# Side-chain recognition between a nanobody and a DsrE family protein

The target was a DsrE family protein: MSGTADSDVDSLGIVLETADPERAWNAFRLGITALEDGKDVSVFLLGEGVEAEEITDHDEFDVRARMEAFDEAGGQLLACGTCLEIRNSEGSDVCPVSTMSDLLDVVTTSDRVLTIG

The starting binder was a nanobody, numbered sequentially like the target: QVQLVESGGGLVQAGGSLRLSCAASERKANFQLMGWFRQAPGKEREFVAAIARRDGSTDYADSVKGRFTISRDNNKNTISLQMNSLKPEDTAVYYCAATRLIIRGLTEKRARHWGQGTQVTVSS

Predicted complex (target, then binder):
């Protein structure tokens, strides 16, 4: 059979639990690569990960720029509402506030899920 | 890899009805949102209707509310658009669109899977 990797995995869920600039930056690089490969991709920001969108103008790891590129490429960004509230943060148009029910949907409907913590 | 295939387009008199269908080419498609966009000559493509897999909730453009009904087949990745009380301004190429994303609104940016389109022409 022709059996390519993209024919077996059509969707990817990424749970980002860290605000480490390099790890967050690479999470979005993976997401963009998967979108370019034709997959549907969701990134869910959880815990400290909700802080990733505040990483701007970093010399090596401009996470905000990668997040914006991911959104422009058609990726789905979601952020834990409770985690934002604890941090007195609002979320954004690019990364709307979401719930544990939304995370459960991402986890149960994606062909593959990984966490970056 | 998954293709969406539309059918049911054609020529109809104003006030008439048509039913469009869209099927995914493979059973494993598992789309979370499916719907319809349309593009009239010289105009930008616009949203028409969408239906969610999870709860069957629907969304419609204001211009078609009350006239069009979107539905989804129980076992699948097939949707239909029943178009009643058709007007000449409904003339367009109708595109099936889909995404595996769980986001609520079906937008052109988030719809990553598209059919080739089917022509609907409504004559006076």
């Amino acid at each position: 059979m022709s059996g390519t990797a993209d024919s077996d995995v059509d969707s990817l869920g990424i749970v980002l639990e860290t605000a480490d600039p390099e790890r967050a930056w690479n999470a979005f690089r993976l997401g963009i690569t998967a979108l370019e490969d034709g997959k549907d991709v969701s990134v869910f920001l959880l815990g400290e990960g909700v802080e990733a969108e505040e990483i701007t103008d970093h010399d090596e790891f401009d996470v905000r720029a990668r997040m914006e590129a991911f959104d422009e490429a058609g990726g789905q960004l979601l952020a834990c509402g409770t985690c934002l509230e604890i941090r007195n943060s609002e979320g954004s148009d690019v990364c709307p506030v979401s719930t544990m029910s939304d995370l459960l949907d991402v986890v149960t409907t994606s062909d593959r899920v990984l966490t970056i913590g | 890899q998954v293709q969406l295939v539309e059918s049911g387009g054609g020529l109809v008199q104003a006030g008439g009805s048509l039913r469009l269908s869209c099927a995914a080419s493979e059973r494993k498609a598992n789309f979370q949102l499916m719907g319809w966009f349309r593009q009239a000559p010289g105009k930008e493509r616009e949203f028409v209707a969408a239906i969610a897999r999870r709860d069957g909730s629907t969304d419609y453009a204001d211009s078609v509310k009350g006239r069009f009904t979107i539905s989804r087949d129980n076992n699948k990745n097939t949707i239909s658009l029943q178009m009643n009380s058709l007007k000449p301004e409904d003339t367009a190429v109708y595109y099936c669109a889909a995404t595996r994303l769980i986001i609520r609104g079906l937008t052109e940016k988030r719809a990553r899977h598209w059919g080739q389109g089917t022509q609907v022409t409504v004559s006076s």

All structures and binding outcomes here were computed predictions, not measurements.

## The target helix around D105

The first mutant carried R54K in the binder's CDR2, where arginine formed a salt bridge with target D105. The replacement was predicted to leave the stability of the complex essentially unchanged. Lysine made the same bridge, suggesting that either positive side chain could serve. The starting sequence remained the working design.

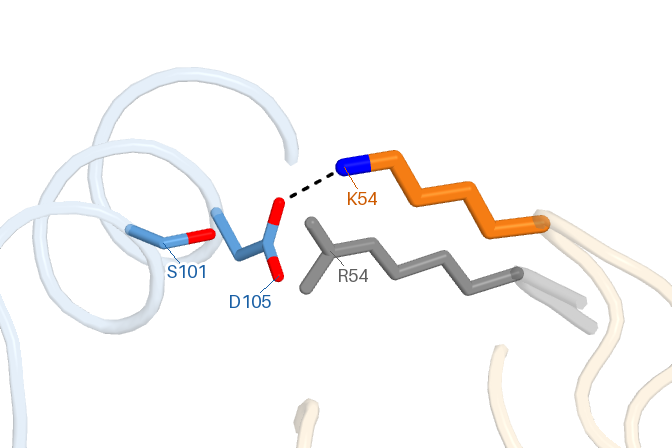
R54K with target S101 and D105; in close-ups, the old side chain is gray, the new one orange and the target's residues blue. Here and below, any dashes link polar atoms that lie close in one sampled model; only those that persist from model to model count as bonds in the text.

R54N+R112Q neutralized two arginines. R54 had paired with target D105, while R112, in CDR3, had bridged to target D40, rested against L35 and hydrogen-bonded to the backbone of L35, K39 and A73. Introducing the pair lowered predicted binding, and no reliable pose emerged. The shorter amides could not form salt bridges, a plausible cost on this acidic surface, although neither replacement was tested alone.

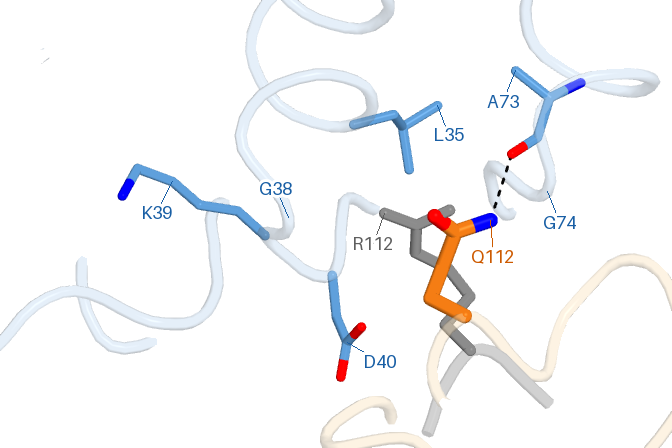
R112Q with target L35, G38, K39, D40, A73 and G74.

I102V+R110P altered two CDR3 residues. I102 had lain against target D102, D105 and V106, with a backbone hydrogen bond to Q76, and R110 had bridged to target D71. In silico, affinity declined relative to the working design, and the binder's placement became uncertain. Proline removed a charge and restricted the backbone while valine shortened a contacting side chain, so the cause remained unresolved.

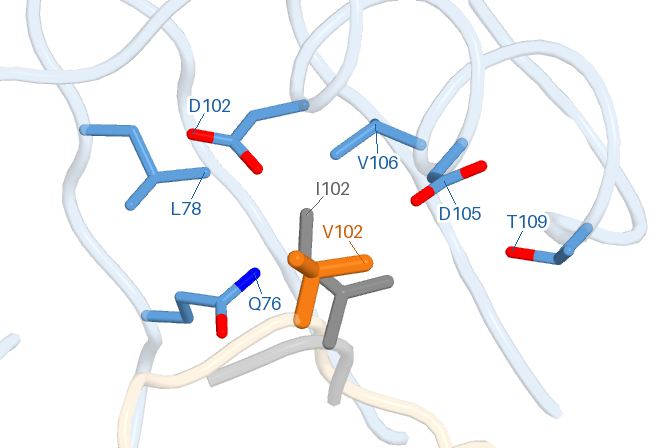
I102V with target Q76, L78, D102, D105, V106 and T109.

I102T alone put a small polar side chain in place of the isoleucine beside the target's D102, D105 and V106. The calculations indicated that it favored complex formation, and it entered the working design. Threonine touched target D105 and T109, and the position no longer hydrogen-bonded to Q76. A compact residue may have suited this partly polar helix face better than isoleucine did.

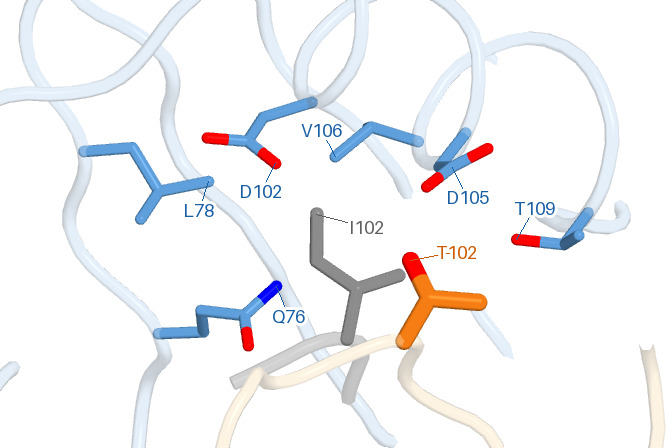
I102T with target Q76, L78, D102, D105, V106 and T109.

## CDR3 along target D40, D71 and Q76

In Q32Y+L101K+K109Y, the CDR1 residue Q32 had touched target T109, and L101 had sat against the target's strand residues D40, V41 and Q76. K109 had bridged to target D71 and touched E72 and G74. This mutant was predicted to bind far more weakly than the working design and had no dependable pose. Adding a charge against the strands, removing one at D71 and introducing bulky rings could each have contributed.

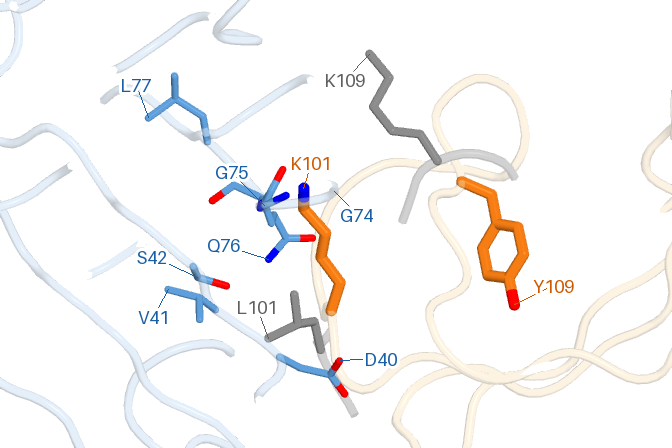
L101K and K109Y, laid onto the earlier design's pose, with target D40, V41, S42, G74, G75, Q76 and L77.

R54K+T102P+K109R changed the binder's salt-bridge partners for target D105 and D71, along with the threonine beside target D105 and T109. The modelled complex was about as stable as before, and the working design stood. Both bridges persisted and proline touched target D105 and V106, although binder I103 lost a backbone hydrogen bond to target Q76. The site apparently accommodated a proline ring when the charges were conserved.

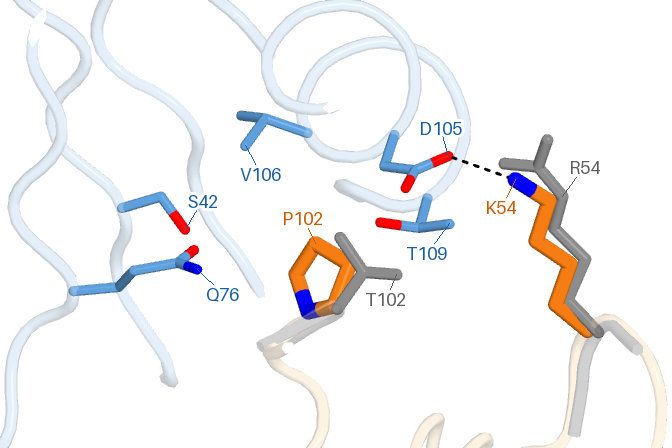
T102P and R54K with target S42, Q76, D105, V106 and T109.

R54L+L101I+H113Y replaced the arginine paired with target D105, the leucine against target D40, V41 and Q76, and a CDR3 histidine hydrogen-bonded to D40. Introducing all three sharply lowered predicted binding and left the pose undefined. Leucine could not keep the salt bridge, isoleucine branched closer to the backbone, and tyrosine was larger than histidine. Their separate costs could not be told apart.

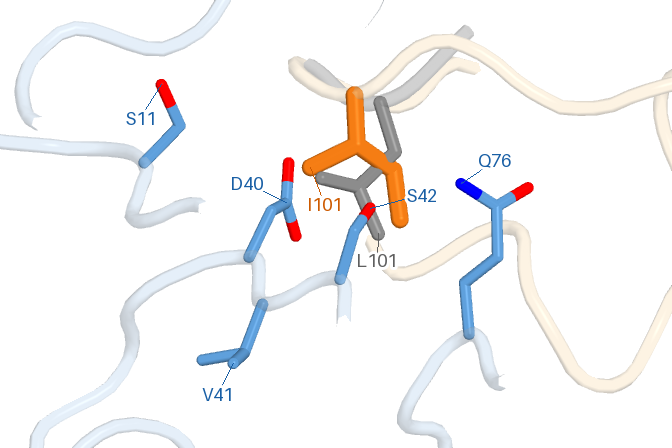
L101I with target S11, D40, V41, S42 and Q76.

K109A truncated the lysine that had bridged to target D71 and touched E72 and G74. Computed affinity fell below that of the working design, with no trustworthy binding arrangement. Because this replacement stood alone, it tied the loss to binder position 109. Alanine presumably lacked both the reach and the charge to engage the target's acidic D71 and E72.

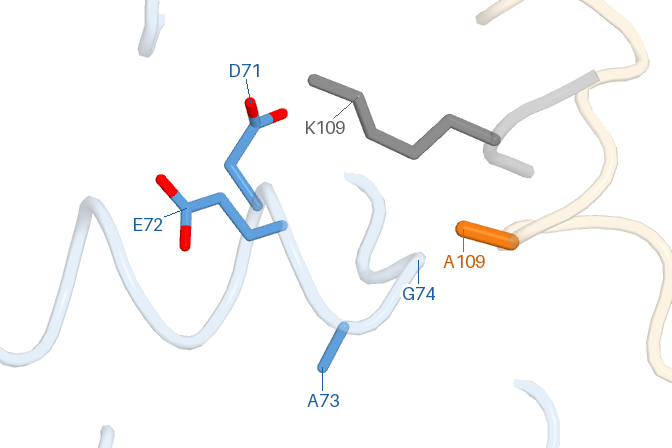
K109A with target D71, E72, A73 and G74.

L101R put an arginine where leucine had lain against target D40, V41 and Q76. According to the calculations, it strongly disfavored complex formation, and the binder found no settled position. Despite the nearby aspartate, the site seemed unable to house a long, charged side chain, perhaps because of crowding or the cost of shedding water. That reading also fitted the earlier mutant containing L101K.

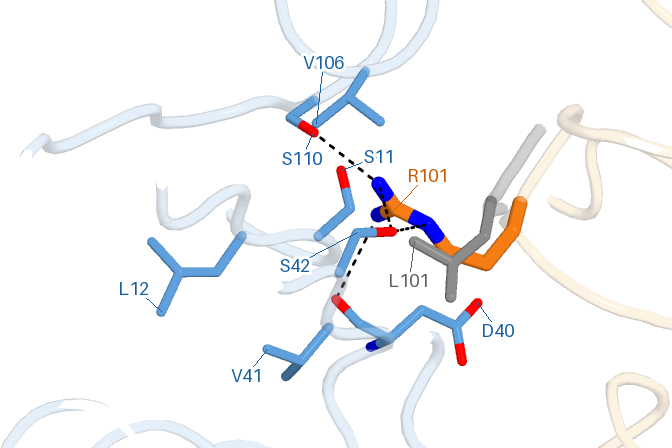
L101R with target S11, L12, D40, V41, S42, V106 and S110.

R54K+K109R swapped the basic residues facing target D105 and D71. Mutant and working design were predicted to bind about equally, so neither replacement was kept. Both salt bridges survived, and R109 still touched target E72 and G74, while binder T102 lost contact with target D105. Charge seemed to matter more at these sites than which basic residue supplied it.

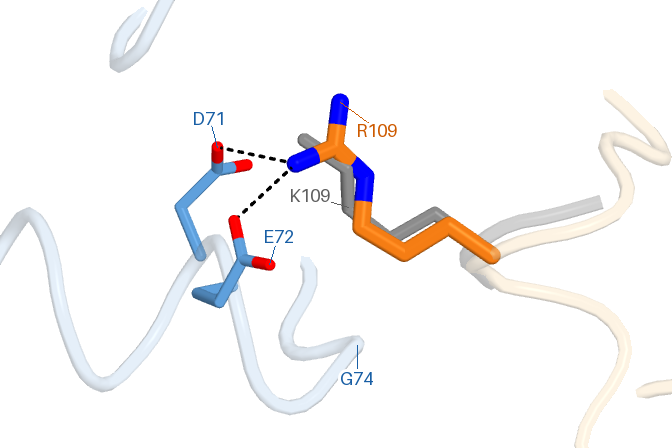
K109R with target D71, E72 and G74.

## The patch around target L35 and D40

R54K+T99K+R112K introduced three lysines. R54 had paired with target D105, and T99 in CDR3 had only grazed target D40. R112 had bridged to D40, touched target L35 and hydrogen-bonded to the backbone of L35 and A73. Together the replacements greatly destabilized the predicted complex, which lacked a credible pose. R54K had been tolerated before, so suspicion fell on the other two or on the combination.

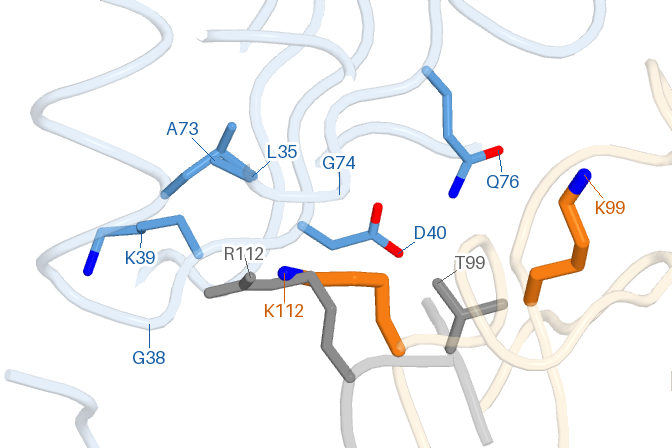
R112K and T99K with target L35, G38, K39, D40, A73, G74 and Q76.

R112K alone then altered the arginine that linked target D40, L35 and A73. It left predicted binding intact, and the working design did not change. Lysine retained only the hydrogen bond to the target's A73 backbone, but binder T99 gained one to D40, possibly in compensation. By inference, T99K was the likeliest liability in the preceding mutant, perhaps by crowding this patch.

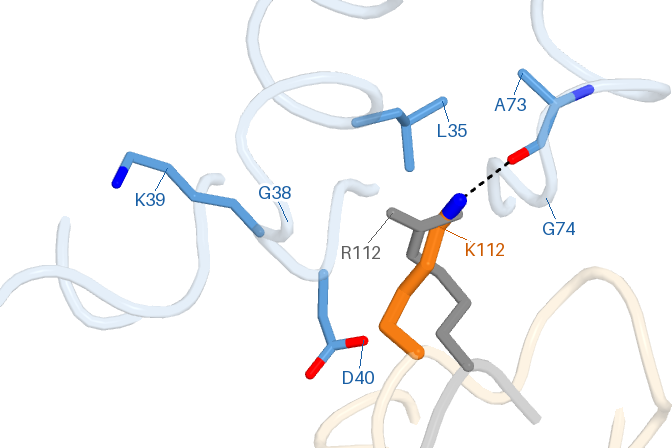
R112K with target L35, G38, K39, D40, A73 and G74.

## The CDR1 and CDR3 loops

E26Q+K109R changed a CDR1 glutamate with no lasting target contact and the lysine against target D71, E72 and G74. In silico, affinity declined relative to the working design. Q26 made no steady contact either, and R109 touched all three target residues and kept the D71 bridge. Elsewhere, binder T102 lost contact with target D105, and binder R112 lost its bridge to target D40. Similar losses had been tolerated separately, so the contacts did not clearly explain the decline.

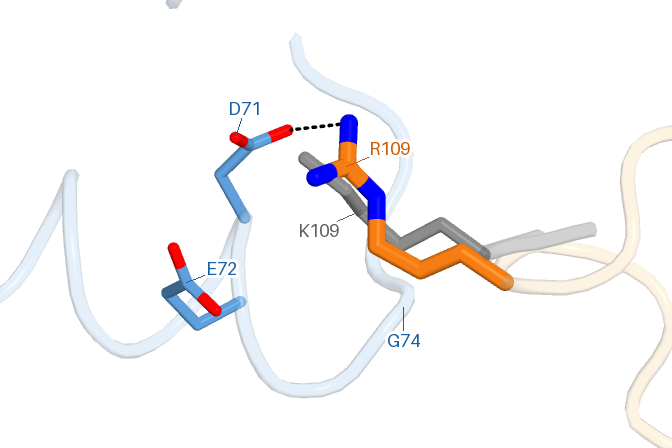
K109R with target D71, E72 and G74.

L101T+T102P+K109R revisited the leucine against target D40, V41 and Q76, the threonine against target D105 and T109, and the lysine paired with target D71. The calculations indicated that the combination favored complex formation, and it became the working design. T101 touched target D40 and Q76, and P102 met D105 and V106. R109 added a hydrogen bond to the target's D71 backbone alongside its salt bridge, while binder R110 lost its own bridge to D71. T102P and K109R had been neutral together with R54K, which hinted that the smaller threonine at 101 helped the loop settle, though no mutant isolated it.

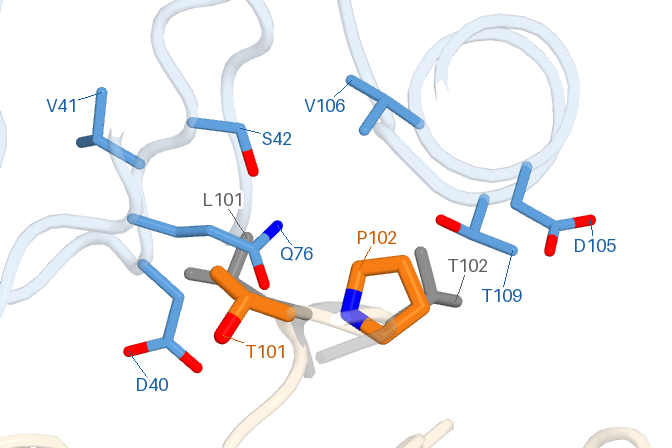
L101T and T102P with target D40, V41, S42, Q76, D105, V106 and T109.

P102G+R109Y+R110P replaced the proline against target D105 and V106, the arginine engaging target D71, E72 and G74, and its neighbor, which now touched G74. The mutant was expected to bind far more weakly than the working design, and its docking was uncertain. It lacked two positive charges, including a partner for D71, while glycine and proline shifted where the loop could bend. Any of these changes might have disrupted the fit.

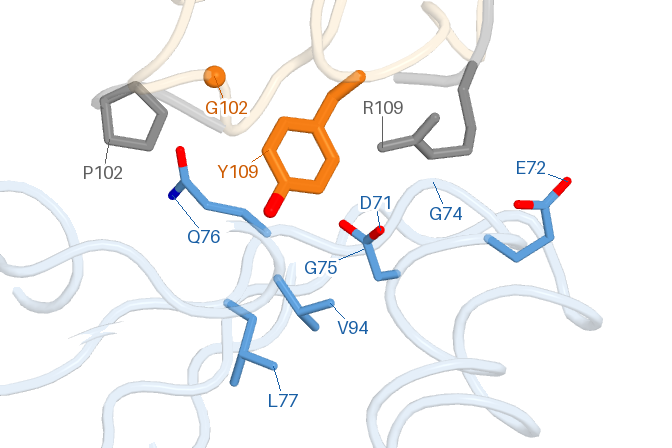
R109Y and P102G, laid onto the earlier design's pose, with target D71, E72, G74, G75, Q76, L77 and V94.

E26Q+G105P changed a CDR1 glutamate and a CDR3 glycine, neither in steady contact with the target. The pair stabilized the predicted complex and was carried forward. Neither new residue made a lasting contact, but binder T101 gained one with target V41, and binder R110 with target G75. Binder R104 lost a salt bridge to target D71, along with its backbone hydrogen bond and packing contact with Q76. The benefit was probably indirect: proline may have stiffened CDR3, and glutamine removed a negative charge from the binder of an acidic target. Neither could be credited alone.

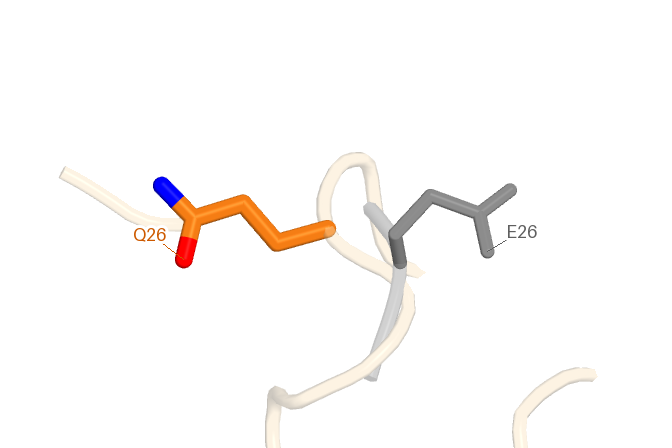
E26Q, with no target residue close enough to be drawn.

## What the target favored

The best design carried E26Q+L101T+I102P+G105P+K109R, had a confidently modelled interface and was predicted to bind far better than the starting nanobody.

Its sequence was: QVQLVESGGGLVQAGGSLRLSCAASQRKANFQLMGWFRQAPGKEREFVAAIARRDGSTDYADSVKGRFTISRDNNKNTISLQMNSLKPEDTAVYYCAATRTPIRPLTERRARHWGQGTQVTVSS

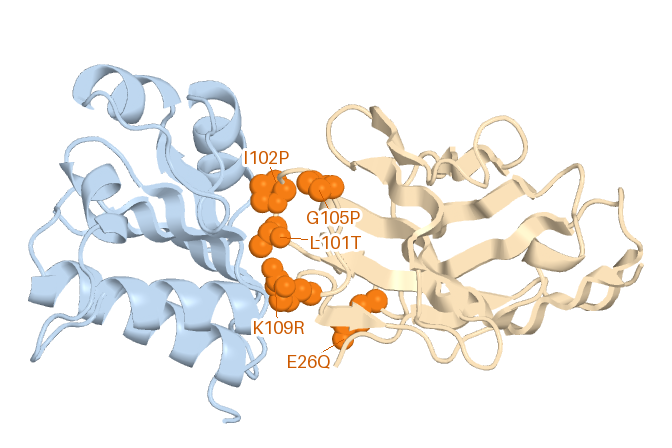
The whole final complex, with the target pale blue, the binder pale orange and side chains that differ from the start as orange spheres.

The predictions favored positive side chains facing the target's aspartates: arginine or lysine at binder position 54 for D105, and at 109 for D71. Target D40 was held by binder R100, R112 and H113, with lysine tolerated at 112. Binder I103 hydrogen-bonded through its backbone to target Q76 and lay against L78, D102 and D105, while binder Q32 touched target T109. R100 and I103 were never varied, so their importance rested on contacts alone.

Between the charged anchors, the predictions favored compact, uncharged residues: threonine at binder position 101 against the target's strands, and threonine or proline at 102 against its helix. Proline at 105 was favored in combination with glutamine at 26. The clearest things to avoid were a long positive side chain at 101 and truncation of the basic residue at 109. Lysine at 99, proline at 110, tyrosine at 109 and neutral residues at 54 or 112 were also suspect, although each appeared only alongside other replacements.